Antibody Fv variants against a cupin type-2 domain-containing protein

The target was a bacterial cupin type-2 domain-containing protein: MKILLKSVILFCMCISFQTINAQDKTYTIEDCVNTFSKDEAIPTKVGYQYWFADKDFLDGRTLKLSVVAPGKSTHAPHQHHEDEFFYVLEGTAKFYLNGKEVVVEANTSLYCPPNSMHGISNAGAIELKYLVIKKYEKQ

The starting Fv, numbered sequentially along each chain, was: VH: QVELVQSGAEVKKPGESLKISCKGSGYKFRRRSVGWVRQAPGKGLEWMGIIAMFSSNTRYSPSFQGQVTISADKSISTAYLQWSSLKASDTAMYYCATNKLSSQPLDYWGQGTLVTVSS VL: DIALTQPASVSGSPGQSITISCTGTSSDIEELDSLSWYQQHPGKAPKLMIYDEDLRPSGVSNRFSGSKSGNTASLTISGLQAEDEADYYCSSYNEDREIKVFGGGTKLTVL

Predicted starting complex, target first:
């Protein structure tokens, strides 16, 4: 009798905790609008980046602006388990995928499949601006 | 001009509770994180943990997990560090600092809050 | 379980260059990530001097430079001045554990 009652109390407390946490994650319209701000951009060695949604946003979903100087890239081509998209907003990009390259202009979506060797660099004379859409794996 | 202003010095006894504050201005508070850093007298800096303002998610250094509570009130641009029961070993200077993301450097720092815990 | 090792102290004369090292001691991180350096004068809050291994925030003198090679970062102060006498901390971020760590600090004395 007492053991069953203690188990029910513990179970109820766990349910209440989960319910409270779910209710605490409400969002206003203002929370959902993120306008680019150069003052809050993160300078890099080759330009800057701005995270509209960072790794802490939800379950690892991110939306990042990357801006890269002519002839530069943020890093060499790399490989990871998560897939991702690049979307070119402005300038000319060179996209590397598994030993092949293509040069693309603005308004182009580039898909990086899971575990692919991929990269993007500025192949033009002006700043390359592109979005990175990626979901980081959570544990 | 980013500014972090912390609450004033505290003199407390062991076993008492305490909540100190860090108020931010001059930036989009909801778009940054606030970290807390301890410095015991004559000692180095120790990262305690962080709160991401958008999500209210917290992360603690293993050394401080369960020892303190980090929280925020976004409506008044204020982060908090809280103890339920102070110990003499909690005597230290406590800094708040902000970063653009949890992985980024602590680019702006508060002036510090000295907490003295003695019987 | 990242640890950052710094020498306890370094010294130099006015006009000299000095270097403060910061070495990662955990096998879990093969290179320092998001490495930064902070200056702290007695009684003052720390100030960010170098971020991303070698970049300077606006308003930081170009006498301060940073570098990294593998698991070791260095802060170099050229043209040493009396006001450079302070404590210096390196800091890095562990991506997998999502925690930040500080080195133990280095006291710089200007003789």
């Amino acid at each position: 009798m007492k053991i069953l009652l203690k188990s029910v109390i513990l179970f109820c407390m766990c349910i209440s905790f989960q319910t409270i946490n779910a209710q605490d994650k409400t969002y206003t319209i203002e929370d959902c609008v993120n306008t680019f701000s150069k003052d809050e951009a993160i300078p890099t060695k080759v330009g800057y980046q701005y995270w509209f949604a960072d790794k802490d946003f939800l379950d690892g979903r991110t939306l990042k602006l990357s801006v890269v100087a002519p002839g530069k890239s943020t890093h060499a081509p790399h490989q990871h388990h998560e897939d991702e998209f690049f979307y070119v907003l402005e300038g000319t990009a060179k996209f590397y995928l598994n030993g092949k390259e293509v040069v693309v202009e603005a308004n182009t979506s580039l898909y990086c499949p899971p575990n692919s060797m991929h990269g993007i660099s500025n192949a033009g004379a002006i700043e390359l601006k592109y979005l990175v859409i990626k979901k980081y794996e959570k544990q | 001009q980013v500014e972090l202003v912390q609450s004033g010095a505290e003199v407390k006894k062991p076993g008492e509770s305490l909540k100190i504050s860090c108020k931010g201005s001059g930036y989009k508070f909801r778009r940054r994180s606030v970290g807390w850093v301890r410095q015991a007298p004559g000692k180095g800096l120790e990262w305690m943990g962080i709160i991401a303002m958008f999500s209210s998610n917290t992360r603690y250094s293993p050394s401080f997990q369960g020892q303190v509570t980090i929280s925020a009130d976004k409506s008044i641009s204020t982060a908090y560090l809280q103890w339920s029961s102070l110990k003499a070993s909690d005597t230290a200077m406590y800094y708040c600092a902000t970063n653009k993301l949890s992985s980024q450097p602590l680019d702006y720092w508060g002036q510090g809050t000295l907490v003295t815990v003695s019987s | 379980d990242i640890a950052l090792t710094q020498p306890a102290s370094v010294s130099g004369s006015p006009g000299q260059s000095i270097t403060i090292s910061c070495t990662g001691t955990s096998s879990d991180i093969e290179e320092l990530d998001s490495l930064s350096w902070y200056q702290q004068h007695p009684g003052k809050a720390p100030k960010l001097m170098i971020y991303d291994e070698d970049l300077r925030p606006s308003g930081v003198s170009n006498r301060f430079s940073g570098s990294k090679s593998g698991n070791t970062a260095s802060l170099t102060i050229s043209g040493l001045q009396a006001e450079d006498e302070a404590d210096y901390y390196c800091s890095s971020y562990n991506e997998d554990r999502e925690i930040k760590v500080f080195g133990g600090g280095t006291k710089l004395t200007v003789l």

All structures were computer models, and effects on binding were predicted from them, not measured.

Trial 1. Light-chain Asp96Thr changed a CDR-L3 residue that only grazed target Gln139. With this mutation, the modelled complex appeared about as stable as that of the starting design, which remained the current lead. Thr96 made no lasting contact, suggesting that the aspartate had contributed little.

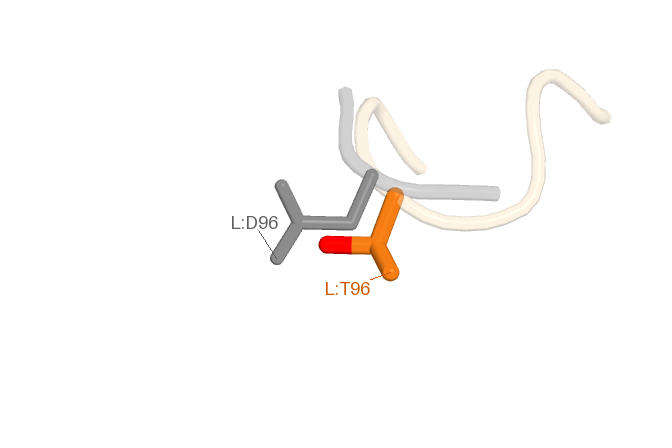
Light-chain Asp96Thr, with the old side chain gray and the new one orange; target residues, blue in close-ups, are too distant to appear here. Each close-up shows one of several predicted models, with close polar atoms joined by dashes; a bond that most other predictions lack is treated as absent in the text.

Trial 2. Heavy-chain Arg31Thr/light-chain Asp52Glu altered CDR-H1 and CDR-L2. Arg31 had hydrogen-bonded to the backbone of target Asp31 and Val33 and rested against Asp31's neighbour in the chain, Asn34, while the light-chain aspartate had just brushed target Lys45. The prediction was that the target would be held more weakly should the pair be adopted, and it was dropped. No reliable pose emerged. Losing arginine's backbone hydrogen bonds was a plausible cause, though neither mutation was tested alone.

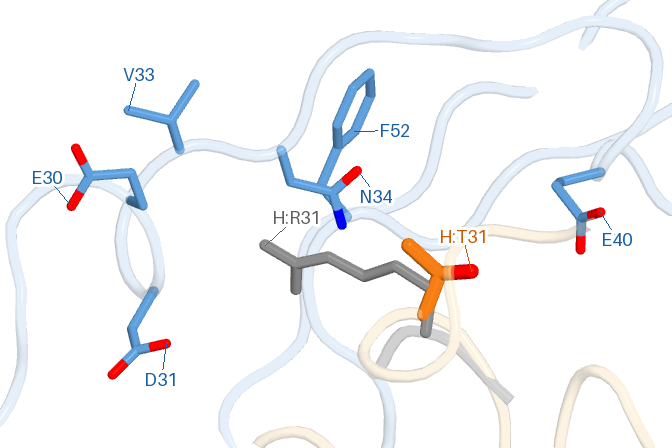
Heavy-chain Arg31Thr with target Glu30, Asp31, Val33 and Asn34.

Trial 3. Heavy-chain Asn57Val replaced a CDR-H2 residue that hydrogen-bonded to the backbone of target Asp56. Once it was introduced, the predicted interaction persisted essentially unaltered, and the current lead stayed. Valine scarcely reached Asp56, so that hydrogen bond seemed dispensable.

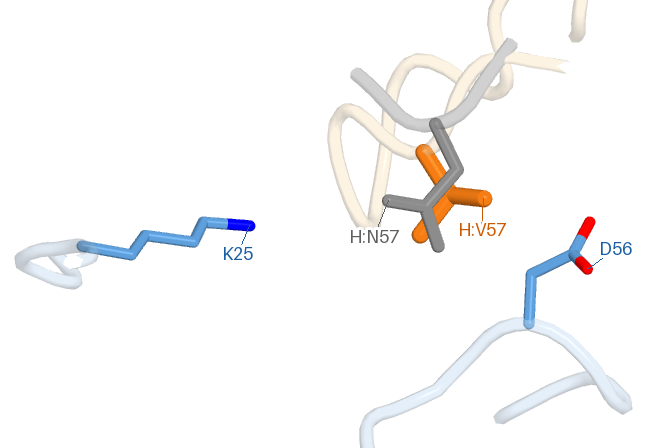
Heavy-chain Asn57Val with target Lys25 and Asp56.

Trial 4. Heavy-chain Phe54Leu exchanged a CDR-H2 ring that lay against target Tyr27, Asp31 and Phe57. The mutation made predicted binding stronger, and this variant became the current lead. Leucine kept the contacts with target Asp31 and Phe57, and heavy-chain framework Lys74 gained a salt bridge to that aspartate. A smaller hydrophobic side chain may have let the surrounding surfaces fit together better.

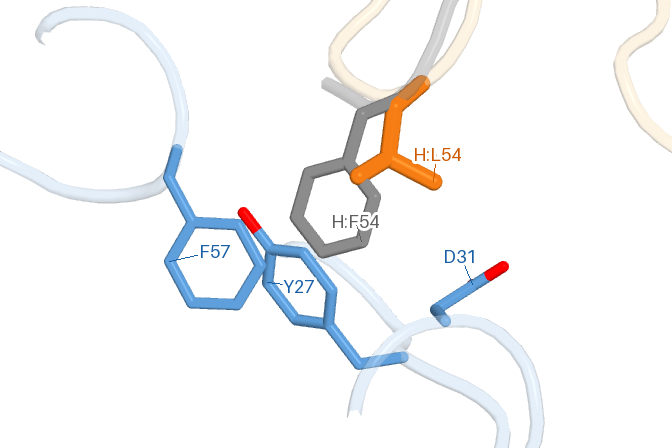
Heavy-chain Phe54Leu with target Tyr27, Asp31 and Phe57.

Trial 5. Heavy-chain Lys28Ile removed a CDR-H1 lysine that hydrogen-bonded to target Asn34 and the Thr35 backbone. After the change, the Fv was predicted to hold the target about as tightly as the current lead did, and lysine was retained. Isoleucine leaned on target Glu40, perhaps offsetting the lost polar contacts.

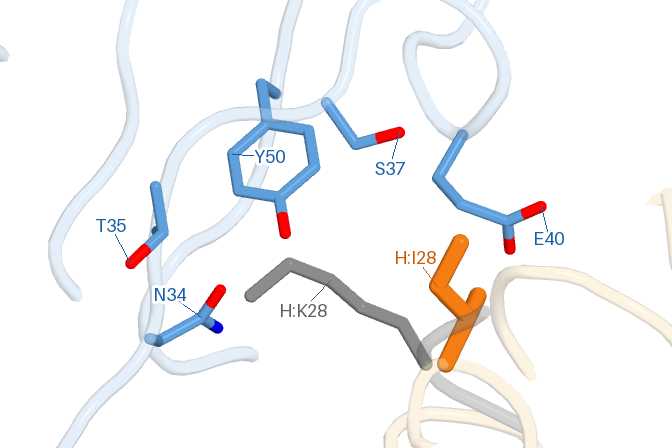
Heavy-chain Lys28Ile with target Asn34, Thr35 and Glu40.

Trial 6. Heavy-chain Ser55Tyr enlarged a CDR-H2 residue that, in the current lead, only skimmed target Asp56. The mutation was predicted to disfavor complex formation strongly and was discarded. The variant could not be placed on the target with confidence, so crowding by the large ring was only a possible explanation.

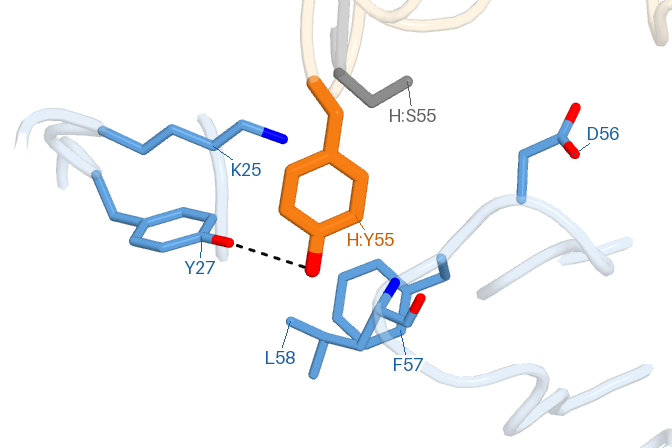
Heavy-chain Ser55Tyr with target Tyr27, Asp56 and Phe57.

Trial 7. Heavy-chain Lys100Glu reversed a charge in CDR-H3. The lysine had hydrogen-bonded to the backbone of target Asp39 and Ala41 and lain along Glu40, Ala41 and Ile42. Carrying glutamate, the modelled complex appeared far less stable than the current lead, which was kept. No dependable pose was obtained. A carboxylate cannot donate hydrogen bonds to backbone carbonyls, and this acidic stretch of the target probably repelled it.

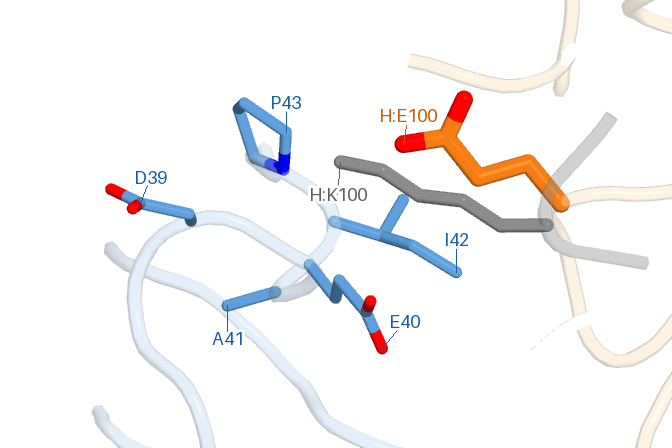
Heavy-chain Lys100Glu with target Asp39, Glu40, Ala41 and Ile42.

Trial 8. Heavy-chain Lys100Pro replaced the same lysine along target Asp39 to Ile42. Were proline adopted, the target was expected to be held more weakly, so lysine stayed. Proline touched only target Ile42, and salt bridges from heavy-chain Arg32 and Lys74 and light-chain Asp54 disappeared. Heavy-chain Ser55 met target Phe57, while target Lys138 paired with light-chain Glu98 but also approached the like-charged heavy-chain Arg59. Lacking a hydrogen-bond donor, the rigid residue may have shifted the whole fit.

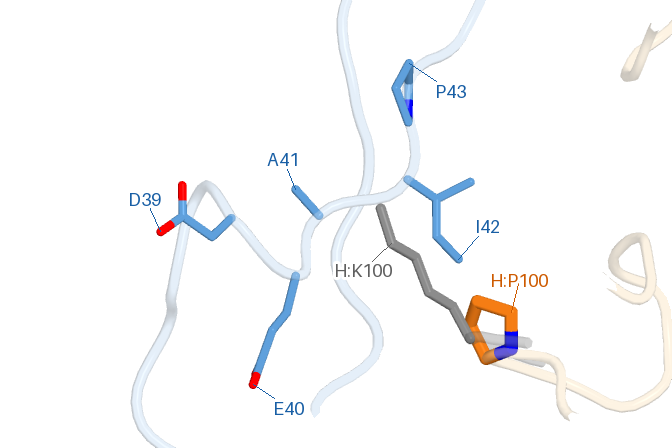
Heavy-chain Lys100Pro with target Asp39 through Pro43.

Trial 9. Heavy-chain Ser55Asn put an amide in place of the serine at the edge of target Asp56. Once it was in, the computed interaction remained much the same, and the mutation was not kept. Asparagine hydrogen-bonded to the backbone of target Asp56 and Phe57, but these bonds may only have repaid the cost of shedding water.

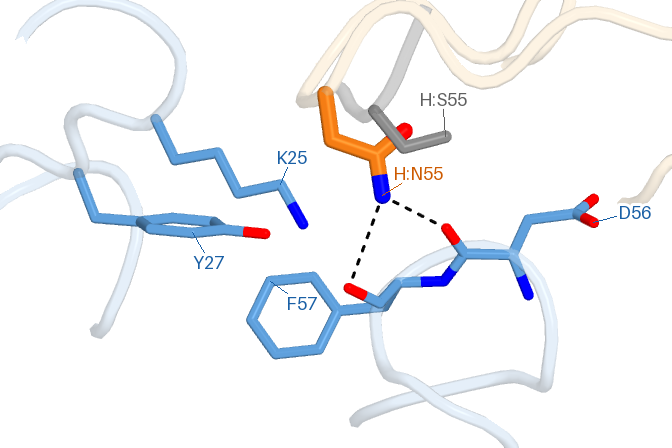
Heavy-chain Ser55Asn with target Asp56 and Phe57.

Trial 10. Heavy-chain Lys100Trp set an indole where lysine had bonded to the backbone of target Asp39 and Ala41. It made predicted binding weaker and was left out. Tryptophan covered target Glu40 and Ile42 without those hydrogen bonds. Among other shifts, heavy-chain Lys28 replaced Arg32 as the salt-bridge partner of target Glu40, and heavy-chain Leu101 lost target Ile42. Packing apparently could not substitute for lysine's charged tip.

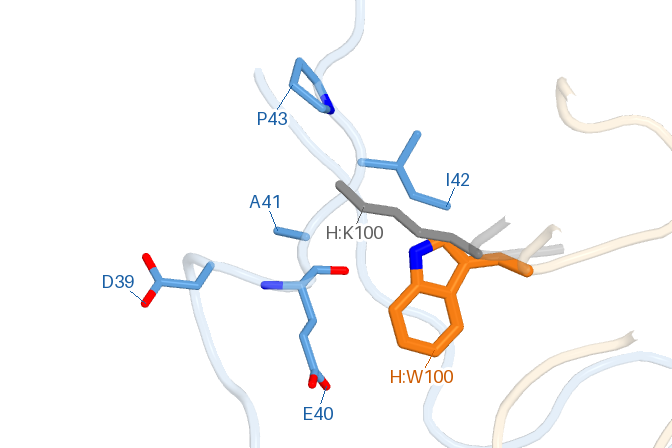
Heavy-chain Lys100Trp with target Asp39 through Pro43.

Trial 11. Heavy-chain Ser33Tyr enlarged a CDR-H1 residue that had no consistent target contact. Afterwards, the Fv was predicted to hold the target far more tightly, and the variant became the current lead. Tyrosine both packed against and hydrogen-bonded to target Asp54 and Asp56. The latter also gained a hydrogen bond and packing from heavy-chain Asn57 and a salt bridge from heavy-chain Arg59. The ring probably spanned a gap that serine could not, bringing a hydroxyl to the acidic pair.

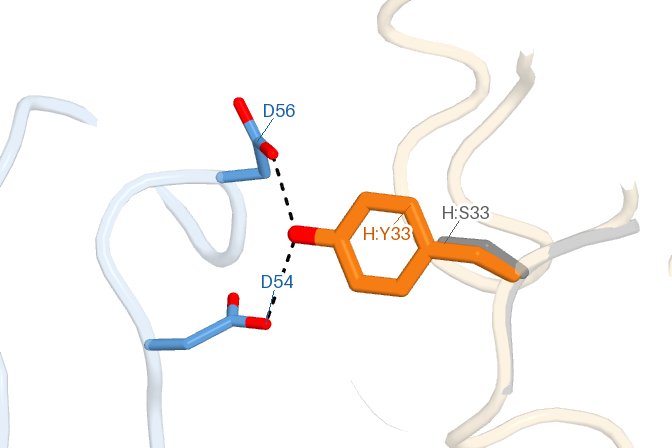
Heavy-chain Ser33Tyr with target Asp54 and Asp56.

Trial 12. Heavy-chain Asn57Thr/Leu101Phe changed the asparagine bonded to target Asp56 and a CDR-H3 leucine nestled against target Ile42, Trp51 and Asp54. By prediction, the pair strongly disfavored complex formation, and it was rejected. Threonine touched target Asp56 without hydrogen bonds, and phenylalanine lost target Trp51, although light-chain Glu98 gained a salt bridge to target Lys55. The earlier tolerance of valine at position 57 hinted at a poorly fitting phenylalanine, but the effects were not separated.

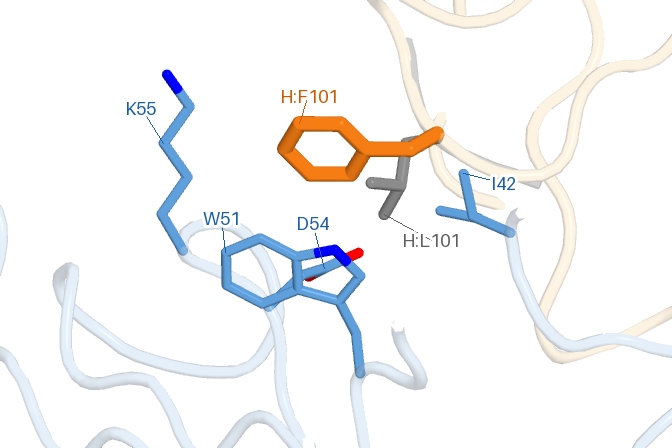
Heavy-chain Leu101Phe with target Ile42, Trp51, Asp54 and Lys55.

Trial 13. Light-chain Leu35Val shortened a CDR-L1 residue with no persistent target contact. Carrying valine, the modelled complex appeared about as stable as the current lead, which stood. Valine also stayed off the target, and small contact shifts at heavy-chain Lys28 and Arg30 seemed inconsequential.

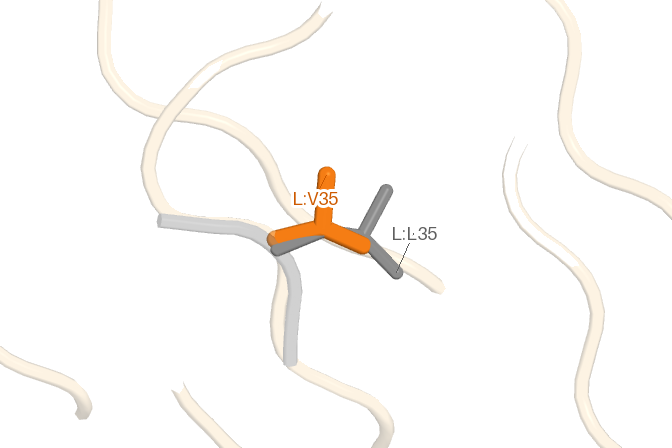
Light-chain Leu35Val, with no target residue near enough to draw.

Trial 14. Heavy-chain Asn57Val/Asn99Ser replaced the asparagine hydrogen-bonded to target Asp56 and a CDR-H3 residue lacking any regular target contact. With both adopted, the target was expected to be held more tightly, and this became the current lead. Valine packed against target Asp56, while Ser99 made no stable contact. Heavy-chain Tyr27 and Lys28 settled on target Ser37, the lysine leaving target Glu40. Asn57Val alone had been neutral, but before Leu54 and Tyr33 entered the heavy chain, so the gain could have come from either mutation or both.

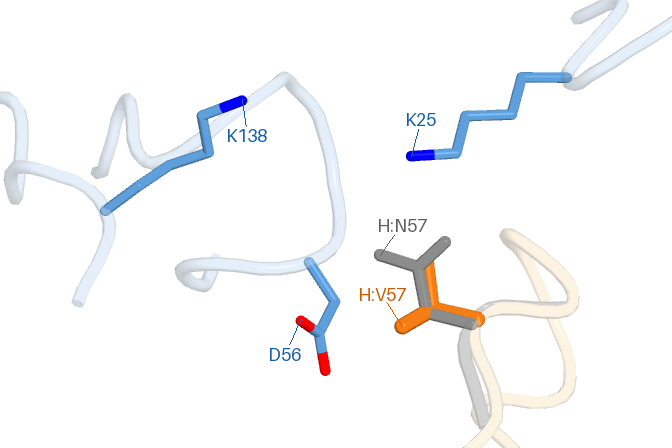
Heavy-chain Asn57Val with target Lys25, Asp56 and Lys138.

Trial 15. Light-chain Asp54Ser/Asp96Ser removed a CDR-L2 salt bridge to target Lys45 and a glancing contact with target Gln139. After both changes, the modelled Fv held on about as tightly as the current lead, and neither was kept. Ser54 only brushed the lysine, and Ser96 had no steady partner. The salt bridge was probably worth little, as is common for those exposed to water.

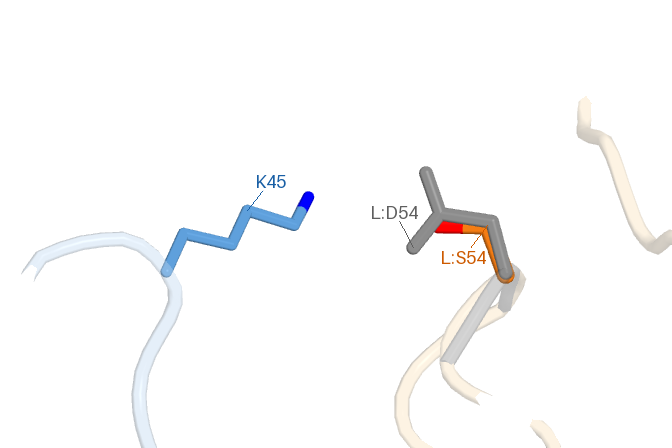
Light-chain Asp54Ser with target Lys45.

Trial 16. Heavy-chain Arg31Leu/Lys100Arg changed two residues that bonded to the target backbone, the first at Glu30, Asp31 and Val33, the second at Ala41. Once both were introduced, the predicted interaction weakened, and the current lead stayed. Arg100 reproduced lysine's contacts, whereas Leu31 merely grazed target Asn34 and Tyr50. Heavy-chain Lys28 left target Ser37, and light-chain Glu98 paired with target Lys55. The contacts suggested that position 31's lost hydrogen bonds mattered, without excluding a cost from Arg100.

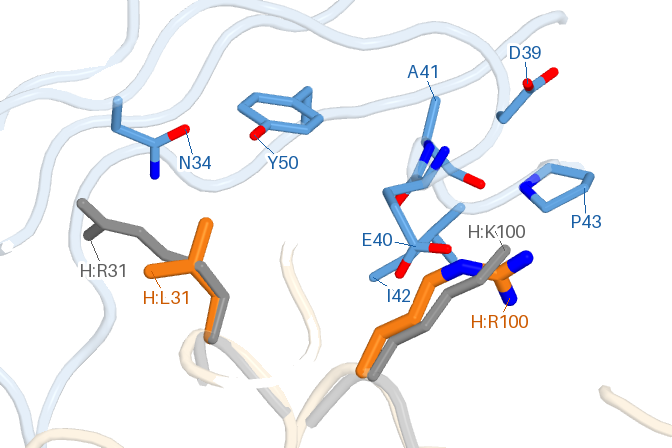
Heavy-chain Arg31Leu/Lys100Arg with target Asn34, Glu40, Ala41, Ile42 and Tyr50.

Trial 17. Heavy-chain Val57Tyr/Lys100Arg replaced the valine against target Asp56 and the lysine along target Glu40 to Ile42. The pair was predicted to disfavor complex formation and was not taken forward. Tyrosine still touched target Asp56, but that residue lost its salt bridge with heavy-chain Arg59. Arg100 bonded to the target backbone at Asp39 and Glu40 instead of Ala41. Either the ring displacing Arg59 or arginine's longer reach could have been responsible.

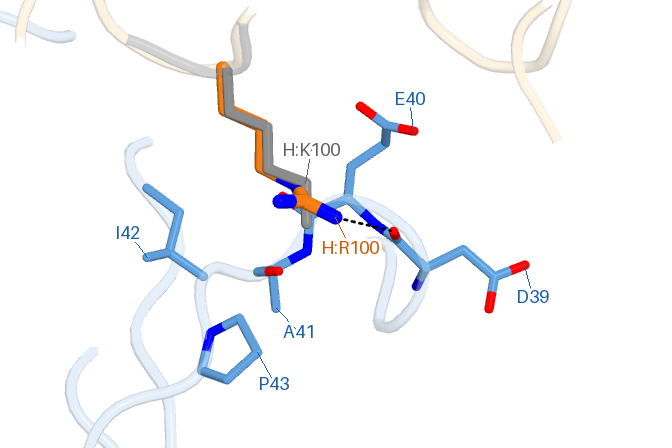
Heavy-chain Lys100Arg with target Asp39 through Pro43.

The best design came from trial 14 and carried heavy-chain Ser33Tyr/Phe54Leu/Asn57Val/Asn99Ser. Its interface was modelled with confidence, and it was predicted to bind far better than the starting Fv.

Its sequence was: VH: QVELVQSGAEVKKPGESLKISCKGSGYKFRRRYVGWVRQAPGKGLEWMGIIAMLSSVTRYSPSFQGQVTISADKSISTAYLQWSSLKASDTAMYYCATSKLSSQPLDYWGQGTLVTVSS VL: DIALTQPASVSGSPGQSITISCTGTSSDIEELDSLSWYQQHPGKAPKLMIYDEDLRPSGVSNRFSGSKSGNTASLTISGLQAEDEADYYCSSYNEDREIKVFGGGTKLTVL

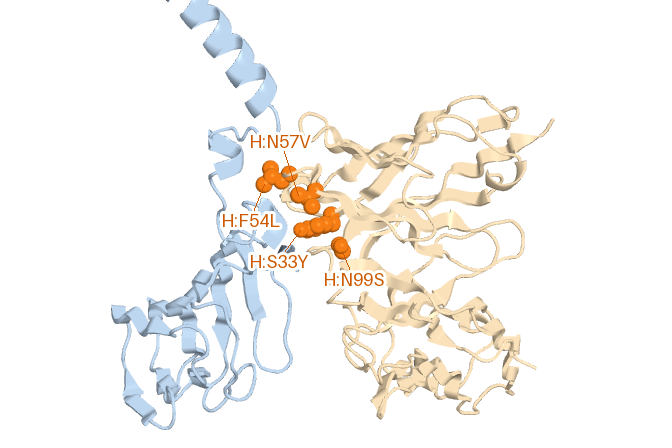
The final complex, with the target pale blue, the Fv pale orange and side chains differing from the start as orange spheres.

The predictions favored a heavy chain that met the target's acidic surface and backbone with positive charges and hydrogen-bond donors. Heavy-chain Tyr33, joined by Arg59, engaged the target's Asp54 and Asp56 patch. Heavy-chain Arg31 and Lys100 bonded to the backbone, while Arg30, Arg32 and Lys74 supplied salt bridges to target Asp31 and Glu40. Leucine suited the hydrophobic patches: at heavy-chain position 54 against target Tyr27 and Phe57 and, less certainly, at heavy-chain position 101 against target Ile42 and Trp51. Heavy-chain Val57 and Ser99 were favored together, and position 55 accepted a small polar residue.

The predictions argued against tyrosine at heavy-chain position 55 and against replacing Lys100, above all with an acid. On the evidence of paired mutations only, they also discouraged losing heavy-chain Arg31 or placing aromatic rings at positions 57 and 101. Mutations confined to the light chain made little predicted difference.